# Editing a nanobody against NADH-quinone oxidoreductase subunit C

The target is NADH-quinone oxidoreductase subunit C from Bacillaceae.

Target sequence: MQFEYLTELHGTDFQTHMEVFLYLQSISRKRSLILKTKTDRDQPIVASVTSIWEGAMWPECEAYDLLGIRFEGHPNLHRIFLGEDWKGYPLRKDYKDENPLK

Starting nanobody, numbered sequentially along the chain: QVQLQESGGGLVQPGGSLRLSCAASGRIDDIVYLSWFRQAPGKEREFVAVAILKVGRPFYADSVQGRFTVSRDDAKNTVYLQMNSLKPEDTAVYYCAIRFELEEDHYRMYWGQGTQVTVSS

Modelled complex:
Amino acid sequence: MQFEYLTELHGTDFQTHMEVFLYLQSISRKRSLILKTKTDRDQPIVASVTSIWEGAMWPECEAYDLLGIRFEGHPNLHRIFLGEDWKGYPLRKDYKDENPLK
Amino acid sequence: QVQLQESGGGLVQPGGSLRLSCAASGRIDDIVYLSWFRQAPGKEREFVAVAILKVGRPFYADSVQGRFTVSRDDAKNTVYLQMNSLKPEDTAVYYCAIRFELEEDHYRMYWGQGTQVTVSS
């Protein structure tokens, strides 16, 4: 019994902790499922699911880039939007822009 | 429930300009970021530009920096990509993608269908 498609993946900062949400679909059984996993907010680390769903490749990089969540086992985890020199993670609830102007 | 439709693609000579539009229809929730991606034949989809609303400036892939500008018109629920100094390597299908917060702490990504840009002499 498999969920064949990952339709969405994102992280969320709850301030006390972080969670990674996986939105799954089984077309063969016409069912959907949301899985959640918690991680420490200060050093957030979860297992990558790219080995199960290739569609996680980009969304895990997005969560890393914007929230600082690391995904162990990801083949190429990097900041896809912000430069590597960008200080901070914009989707964290306590984000303050400390980057040099312009 | 949200649908995105790109327009403004076409055939243009090297050095020319195009402006792509991405019109959002349906219910508009809180926007987290607005982005453009592109995919050339036989290549993987690649990042082009993003405007993250909590960040005071947009970001661009190195290959388009200084030539492309992202903007939006909130009144029309439309995102734009102004492409100047176009090169043959910019030839691709261009996609807009918008991340929304549907409810507090839940997010959804929506993609457009794409618009073809061809840069050829």

All the structures and outcomes here come from computational predictions of the interface, not from measurements.

## Val50→Met + Tyr107→Asn

In the starting binder, our first reference, CDR2's Val50 rests on target Phe81, while CDR3's Tyr107 lies against target His10 and makes a backbone hydrogen bond to it. Here's my read on this pair: probably a large loss in predicted affinity.

Met50 still reaches Phe81, but Asn107 only grazes His10, and binder Asp105 loses its bond to target Thr12. I suspect a small polar residue at 107 supports the loop poorly. The reference stays, as it does after any loss.

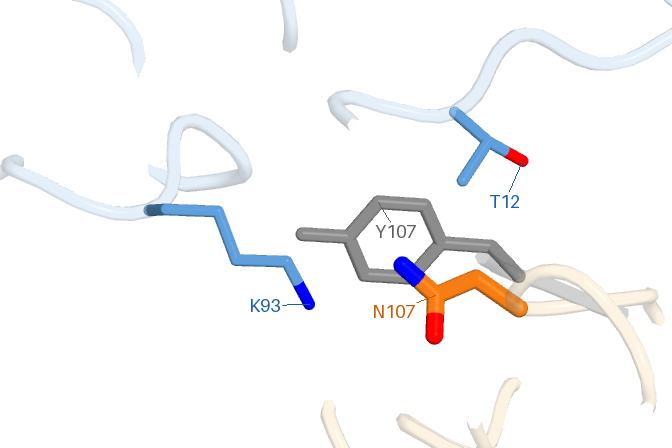
Tyr107→Asn with target Thr12 and Lys93, the old binder laid onto the new pose; the old side chain is gray, the new one orange and target residues blue. The close-ups each come from a single predicted structure, whose polar contacts are dashed; some don't hold up in repeat predictions, and the text doesn't count them.

## Tyr33→Gly + Phe59→Leu

CDR1's Tyr33 hydrogen-bonds to target Glu62 and touches Leu66 and Phe81; CDR2's Phe59 covers target Leu82 and Trp86. With these edits logged, predicted affinity is much worse.

No reliable pose emerges. Removing two aromatic rings plausibly leaves too little to cover this hydrophobic surface.

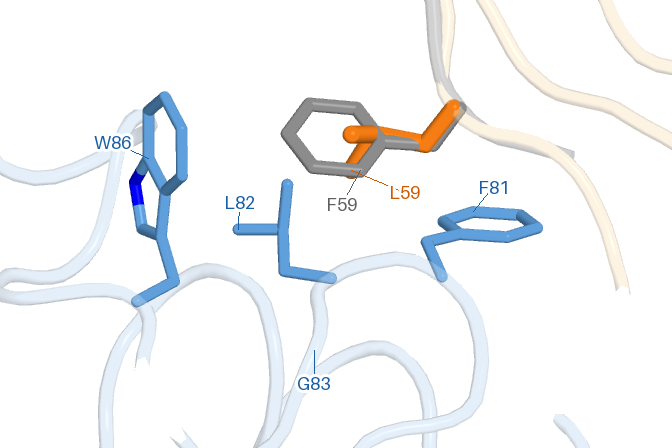
Phe59→Leu, laid onto the reference pose, with target Phe81, Leu82 and Trp86.

## Phe59→Trp + Tyr107→Asp + Arg108→Gly

Binder Phe59 sits on target Leu82 and Trp86, Tyr107 holds target His10, and Arg108 brushes target Thr7 and Glu8. This form of the binder is predicted to grip far less tightly.

Trp59 and Gly108 gain hydrogen bonds, but Asp107 makes no lasting contact, and binder Arg99 loses its salt bridge to target Glu8. Weakened CDR3 anchoring probably outweighs the gains.

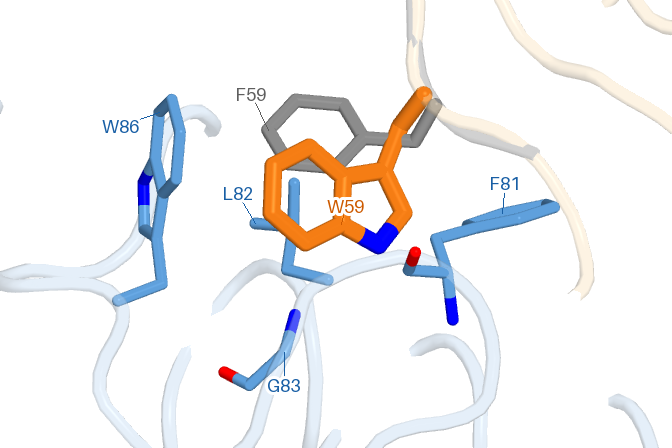
Phe59→Trp with target Phe81, Leu82, Gly83 and Trp86.

## Tyr33→Pro + Arg99→Gln

Binder Tyr33 and CDR3's Arg99 converge on target Glu62, and the arginine also pairs with target Glu8. My read on the prediction: probably a large loss in affinity.

The model finds no convincing placement. Both polar partners of Glu62 are replaced at once, which seems a likely cause.

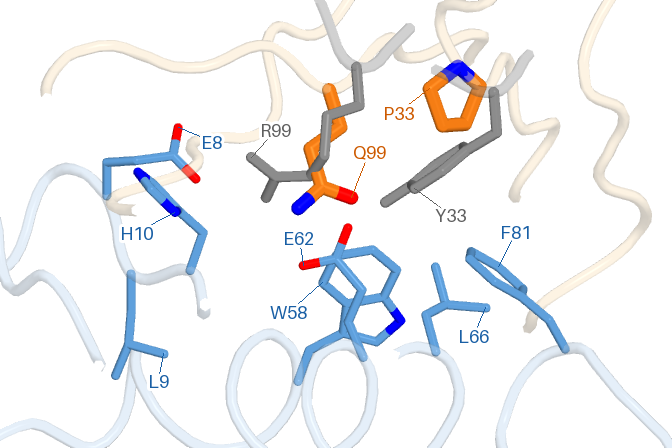
Tyr33→Pro + Arg99→Gln, laid onto the reference pose, with target Glu8, Glu62, Leu66 and Phe81.

## Arg99→Gln + Met109→Ser

Binder Arg99 bridges target Glu8 and Glu62; Met109, also in CDR3, leans on target Trp58 and bonds to Glu8 through its backbone. I log computed affinity as sharply worsened.

Ser109 adds a hydrogen bond to Glu8 but leaves Trp58, and Gln99 hardly reaches either glutamate. A neutral hydrogen bond is presumably poor compensation for charge pairing and hydrophobic burial.

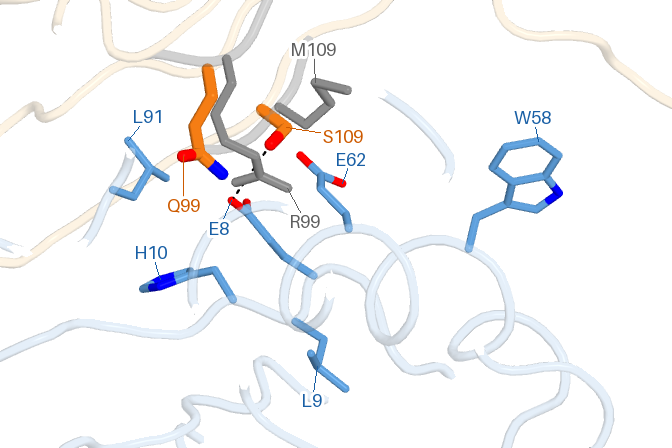
Arg99→Gln + Met109→Ser with target Glu8, Trp58 and Glu62.

## Lys54→Arg + Tyr107→Ile

CDR2's Lys54 skims target Pro90, Arg92 and Tyr95, while binder Tyr107 holds target His10. This form is expected to grip the target less tightly.

Ile107 preserves the His10 contacts. Arg54 bonds to the target backbone from Pro90 to Arg92 but comes close to target Lys93. That repulsion may matter, as may binder His106 slipping off target Phe21.

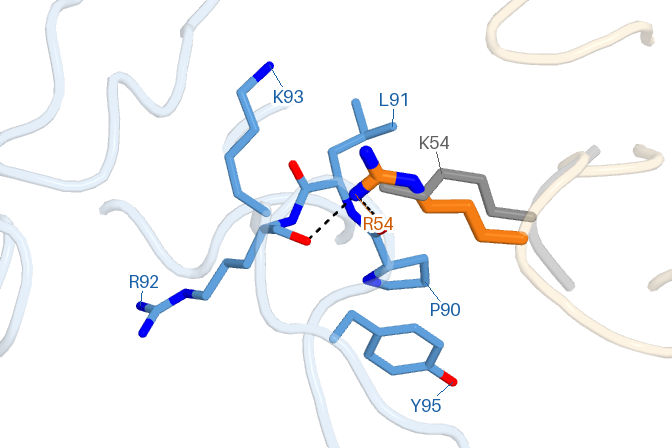
Lys54→Arg with target Pro90, Leu91, Arg92 and Lys93.

## Val32→Phe + Tyr107→His

CDR1's Val32 touches target Leu91, and binder Tyr107 lies along target His10. Here's my read on these edits: probably a large drop in modelled affinity.

Phe32 extends to target Leu66 and Pro90, and His107 keeps His10 while bonding to target Thr12. Binder Asp105 loses its Thr12 bond and its contact with target Phe14, but that hardly explains so large a drop.

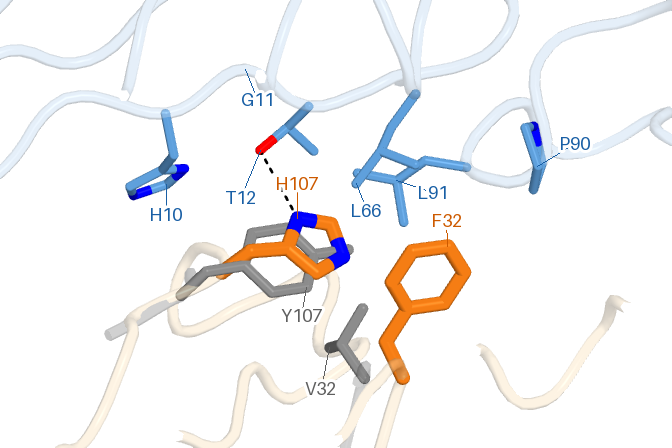
Val32→Phe + Tyr107→His with target His10, Thr12, Leu66, Pro90 and Leu91.

## Lys54→Met + Arg99→Asn + His106→Met

Binder Lys54 grazes the target's Pro90 loop, Arg99 pairs with target Glu8 and Glu62, and CDR3's His106 rests on target Phe21. With the trio logged, predicted affinity is far worse.

There is no trustworthy pose to inspect. Losing the charge at 99 is my main suspect, though the edits cannot be separated.

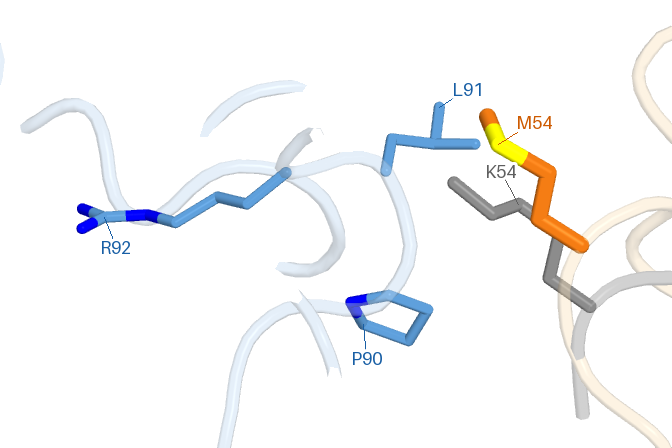
Lys54→Met with target Pro90, Leu91 and Arg92.

## Asp105→Gly + Tyr107→Leu

CDR3's Asp105 makes a backbone bond to target Thr12, touches Thr12 and Phe14, and pairs with target Lys93. Binder Tyr107 holds target His10. This form is predicted to grip more tightly, and it becomes the reference.

Gly105 keeps only the backbone bond, Leu107 retains the His10 contacts, and binder Arg99 gains a bond to the backbone of target Leu9. The Lys93 salt bridge appears dispensable here; perhaps glycine's flexibility and leucine's compact hydrophobic shape let the loop settle against the target strand.

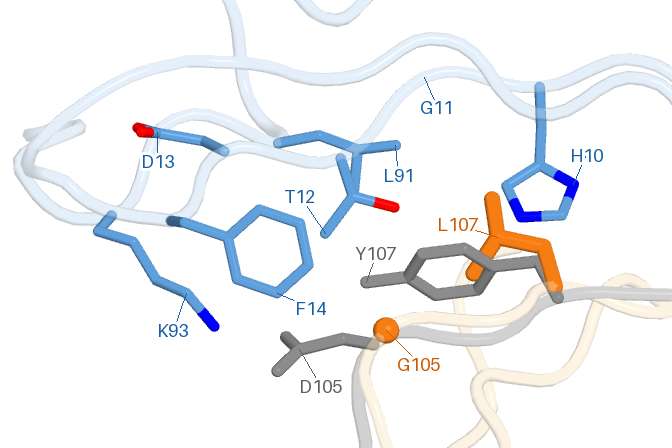
Asp105→Gly + Tyr107→Leu with target His10, Thr12, Phe14 and Lys93.

## Arg57→Leu + Phe59→Tyr + Met109→Gly

CDR2's Arg57 and Phe59 both touch target Trp86, and binder Met109 covers target Trp58. I read this as a probable loss in predicted affinity.

Leu57 moves to target Leu101, and Tyr59 adds a bond to the backbone of target Gly83. Gly109 bonds to target Glu8 but has no side chain to offer Trp58, which may be the cost.

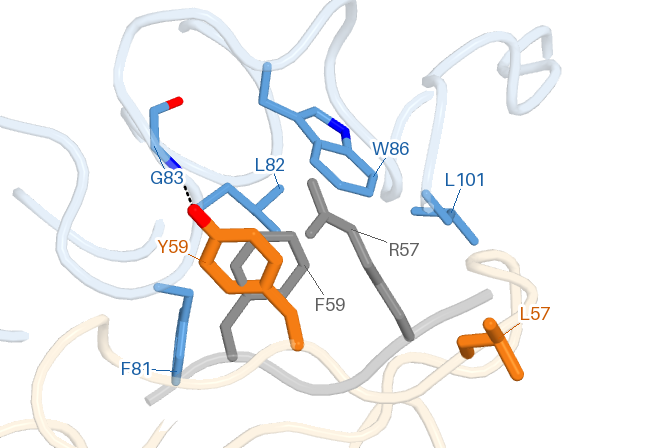
Arg57→Leu + Phe59→Tyr with target Gly83, Trp86 and Leu101.

## Ile52→Leu + Phe59→Tyr + His106→Asp

CDR2's Ile52 meets target Phe81 and Leu82, and Phe59 meets target Leu82 and Trp86. Binder His106 touches target Phe21 and Ile34 and bonds to Tyr23. I log computed affinity as worsened.

Leu52 shifts to target Leu66 and Pro90, Tyr59 again bonds to target Gly83, and Asp106 keeps only Phe21. A short carboxylate probably suits that largely hydrophobic patch poorly.

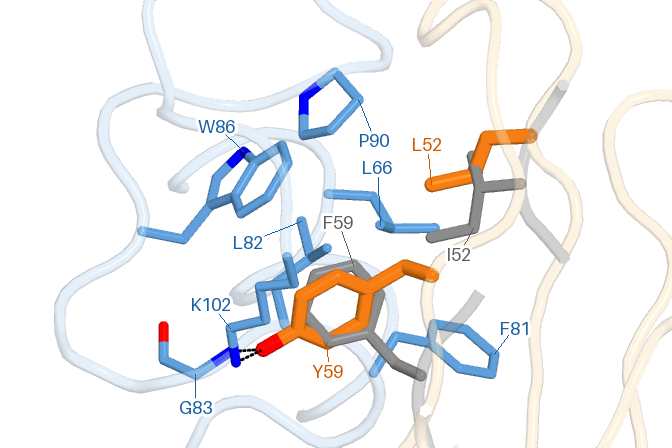
Ile52→Leu + Phe59→Tyr with target Leu66, Phe81, Gly83 and Pro90.

## Glu103→Arg + His106→Tyr + Met109→Leu

In CDR3, Glu103 has no stable target partner, His106 contacts target Phe21, Tyr23 and Ile34, and Met109 lies on target Trp58. This form is expected to grip more tightly, and all three edits pass into the reference.

Tyr106 keeps Phe21 and Ile34 and bonds to target Lys36; Leu109 keeps Trp58 and makes a backbone bond to target Glu8. Elsewhere, binder Arg57 gains a salt bridge to target Asp97. A better fit at 106 and 109 seems likely, although Arg103, still without a partner, could contribute through overall charge.

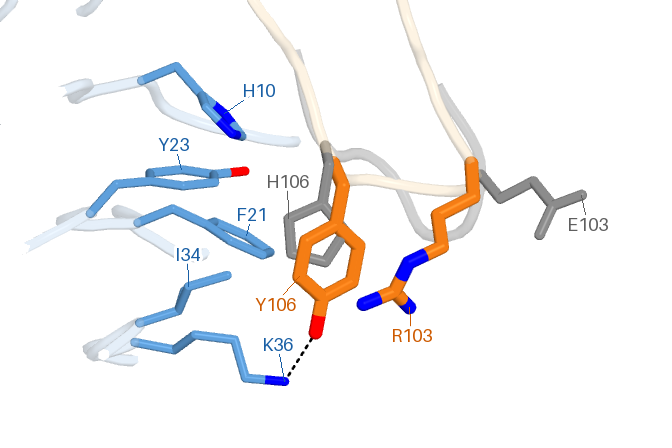
Glu103→Arg + His106→Tyr with target Phe21, Tyr23, Ile34 and Lys36.

## Tyr33→Lys + Val55→Leu + Gly105→Phe

Binder Tyr33 spans target Glu62, Leu66 and Phe81, CDR2's Val55 touches target Pro90 and Tyr95, and Gly105 bonds to target Thr12. Here's my read: probably a large loss in predicted affinity.

The binder shifts. Lys33 pairs with Glu62 and Leu55 reaches target Leu82 and Trp86, but Phe105 drops the Thr12 bond, and framework Phe37 leaves target Trp58, Ile80 and Phe81. The new salt bridge apparently cannot repay that disruption.

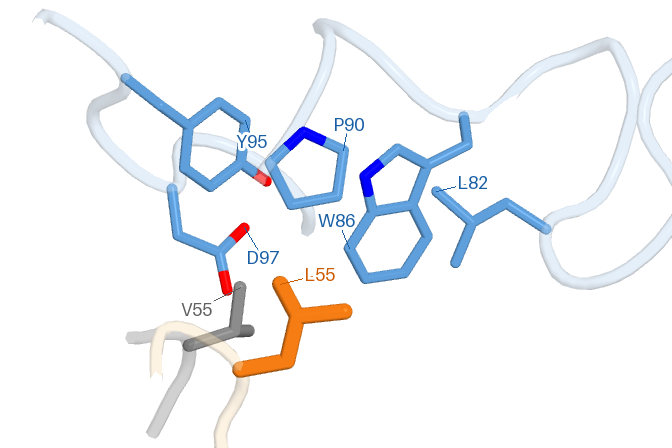
Val55→Leu with target Leu82, Trp86, Pro90 and Tyr95.

## Tyr33→Arg + Leu107→Pro

Binder Tyr33 bonds to target Glu62, and the backbone of Leu107 bonds to target His10 and Tyr23. With this pair logged, modelled affinity is much worse.

Arg33 pairs with target Glu8 and Glu62, but the pose moves and binder Phe37 again loses its hydrophobic partners. Pro107 touches His10 without either hydrogen bond. Proline lacks an amide hydrogen, so it is probably ill suited to this strand.

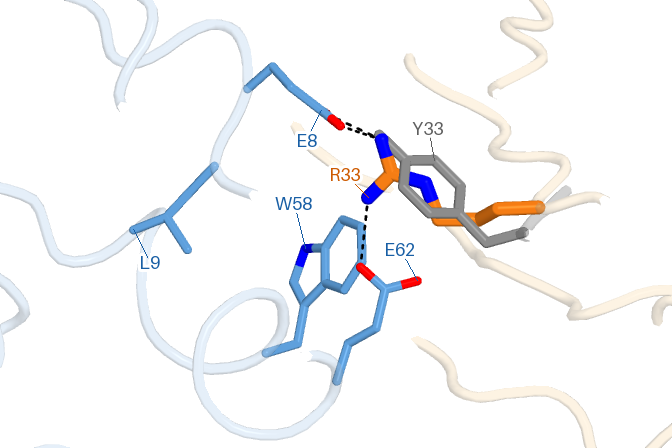
Tyr33→Arg with target Glu8, Trp58 and Glu62, the old binder laid onto the new pose.

## Tyr33→Lys + Ile52→Gln

Binder Tyr33 sits among target Glu62, Leu66 and Phe81, and Ile52 now rests on target Pro90. This form is predicted to grip far less tightly.

Lys33 pairs with Glu62 and still touches Leu66 and Phe81, while Gln52 makes only glancing contacts and binder Leu109 leaves target Trp58. I infer that flexible polar side chains fill this region less well than a ring and a branched hydrocarbon.

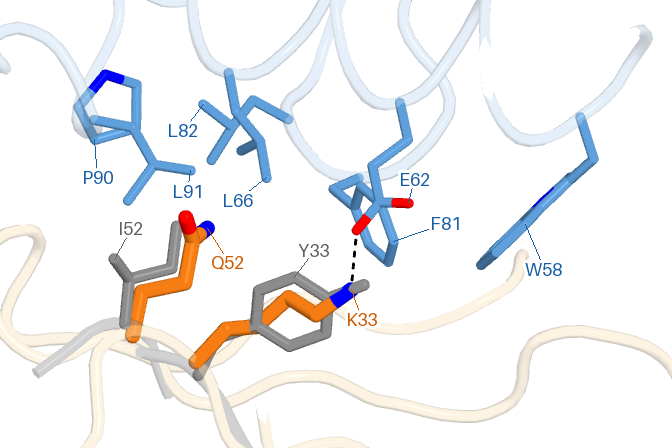
Tyr33→Lys + Ile52→Gln with target Glu62, Leu66, Phe81 and Pro90.

## Gly105→Asn + Leu109→Ser

Binder Gly105 bonds to target Thr12; Leu109 bonds to target Glu8 and covers Trp58. My read on the prediction: probably a steep fall in affinity.

Both backbone bonds survive, and Asn105 adds contact with target Phe14. Ser109, however, gives up Trp58, as small residues there did before, making lost hydrophobic cover the likelier cause.

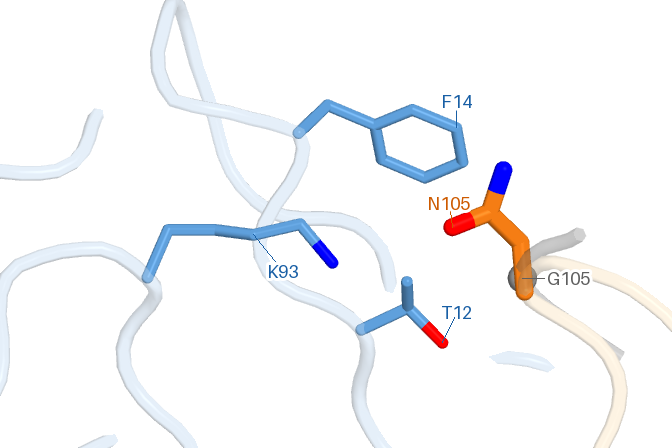
Gly105→Asn with target Thr12, Phe14 and Lys93.

## Val50→Ile + Arg99→Asn + Arg108→Asn

Binder Val50 touches target Phe81, Arg99 bridges target Glu8 and Glu62, and Arg108 skims target Thr7 and Glu8. I log predicted affinity as greatly worsened.

Ile50 and Asn108 behave much like their predecessors, whereas Asn99 has no persistent contact. The missing salt bridges are the simplest explanation.

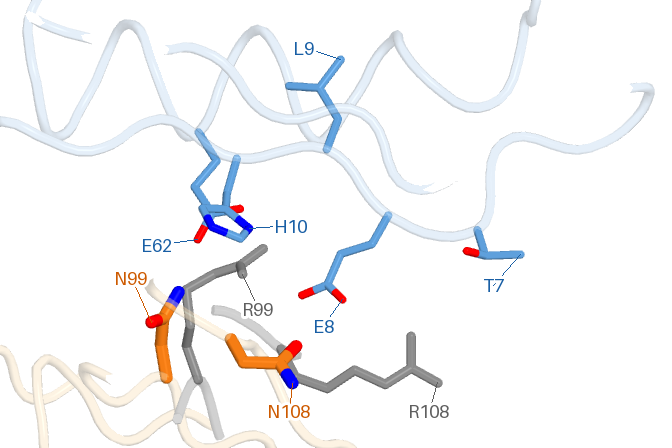
Arg99→Asn + Arg108→Asn with target Thr7, Glu8 and Glu62.

## Lys54→Trp + Phe59→Tyr + Arg108→Tyr

Binder Lys54 bonds to the backbone of target Arg92, Phe59 covers target Phe81, Leu82 and Trp86, and Arg108 brushes target Thr7 and Glu8. This form is expected to grip much less tightly.

Trp54 settles on target Pro90 and Leu91, Tyr59 bonds to target Gly83, and Tyr108 finds no stable partner. Binder Phe37, Arg99 and Tyr106 each lose some packing, suggesting poorer seating, but the contacts give no clear cause.

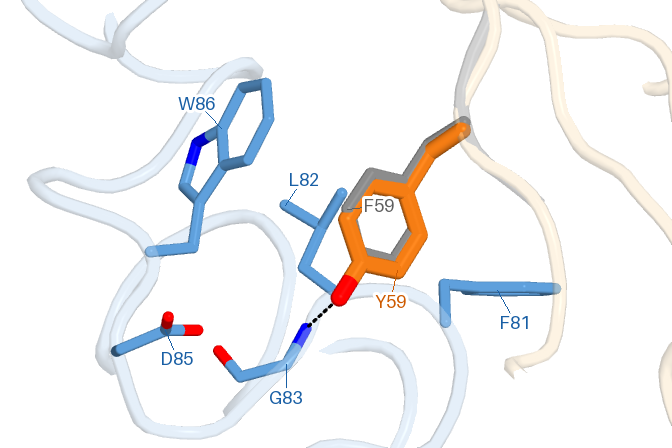
Phe59→Tyr with target Phe81, Leu82, Gly83 and Trp86.

## The resulting binder and what the target wants

The best design carries Glu103→Arg + Asp105→Gly + His106→Tyr + Tyr107→Leu + Met109→Leu, all in CDR3. It is predicted to bind better than the start, with a confidently modelled interface.

Final sequence: QVQLQESGGGLVQPGGSLRLSCAASGRIDDIVYLSWFRQAPGKEREFVAVAILKVGRPFYADSVQGRFTVSRDDAKNTVYLQMNSLKPEDTAVYYCAIRFELREGYLRLYWGQGTQVTVSS

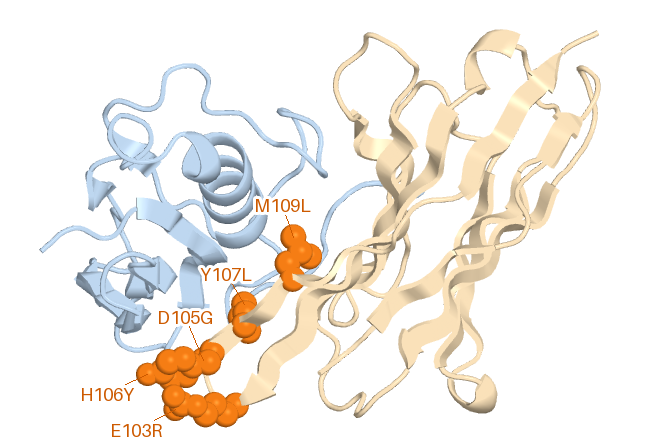
The whole final complex, with the target pale blue, the binder pale orange and side chains that differ from the start as orange spheres.

No edit is tested alone, so preferences at single positions remain inferences. The predictions most consistently favor keeping binder Tyr33, whose ring and hydroxyl suit target Leu66, Phe81 and Glu62, and binder Arg99, whose long, positive side chain reaches target Glu8 and Glu62. Every design replacing either fares far worse, even with a new salt bridge from position 33.

Along CDR3, they favor backbone bonds to target Glu8, His10 and Thr12. The preferred binder residues are glycine at 105, tyrosine at 106 against target Phe21, Ile34 and Lys36, and leucines at 107 and 109 against target His10 and Trp58. They disfavor asparagine, aspartate or proline at 107, and serine or glycine at 109.

They also favor preserving hydrophobic cover: binder Phe37, Phe47, Val50 and Phe59 around target Phe81, and binder Val32, Ile52 and Val55 along target Pro90 and Leu91. No design with a bulkier residue at 32, 54 or 59 improves, so the predictions argue against adding local contacts at the expense of those already holding the binder in place.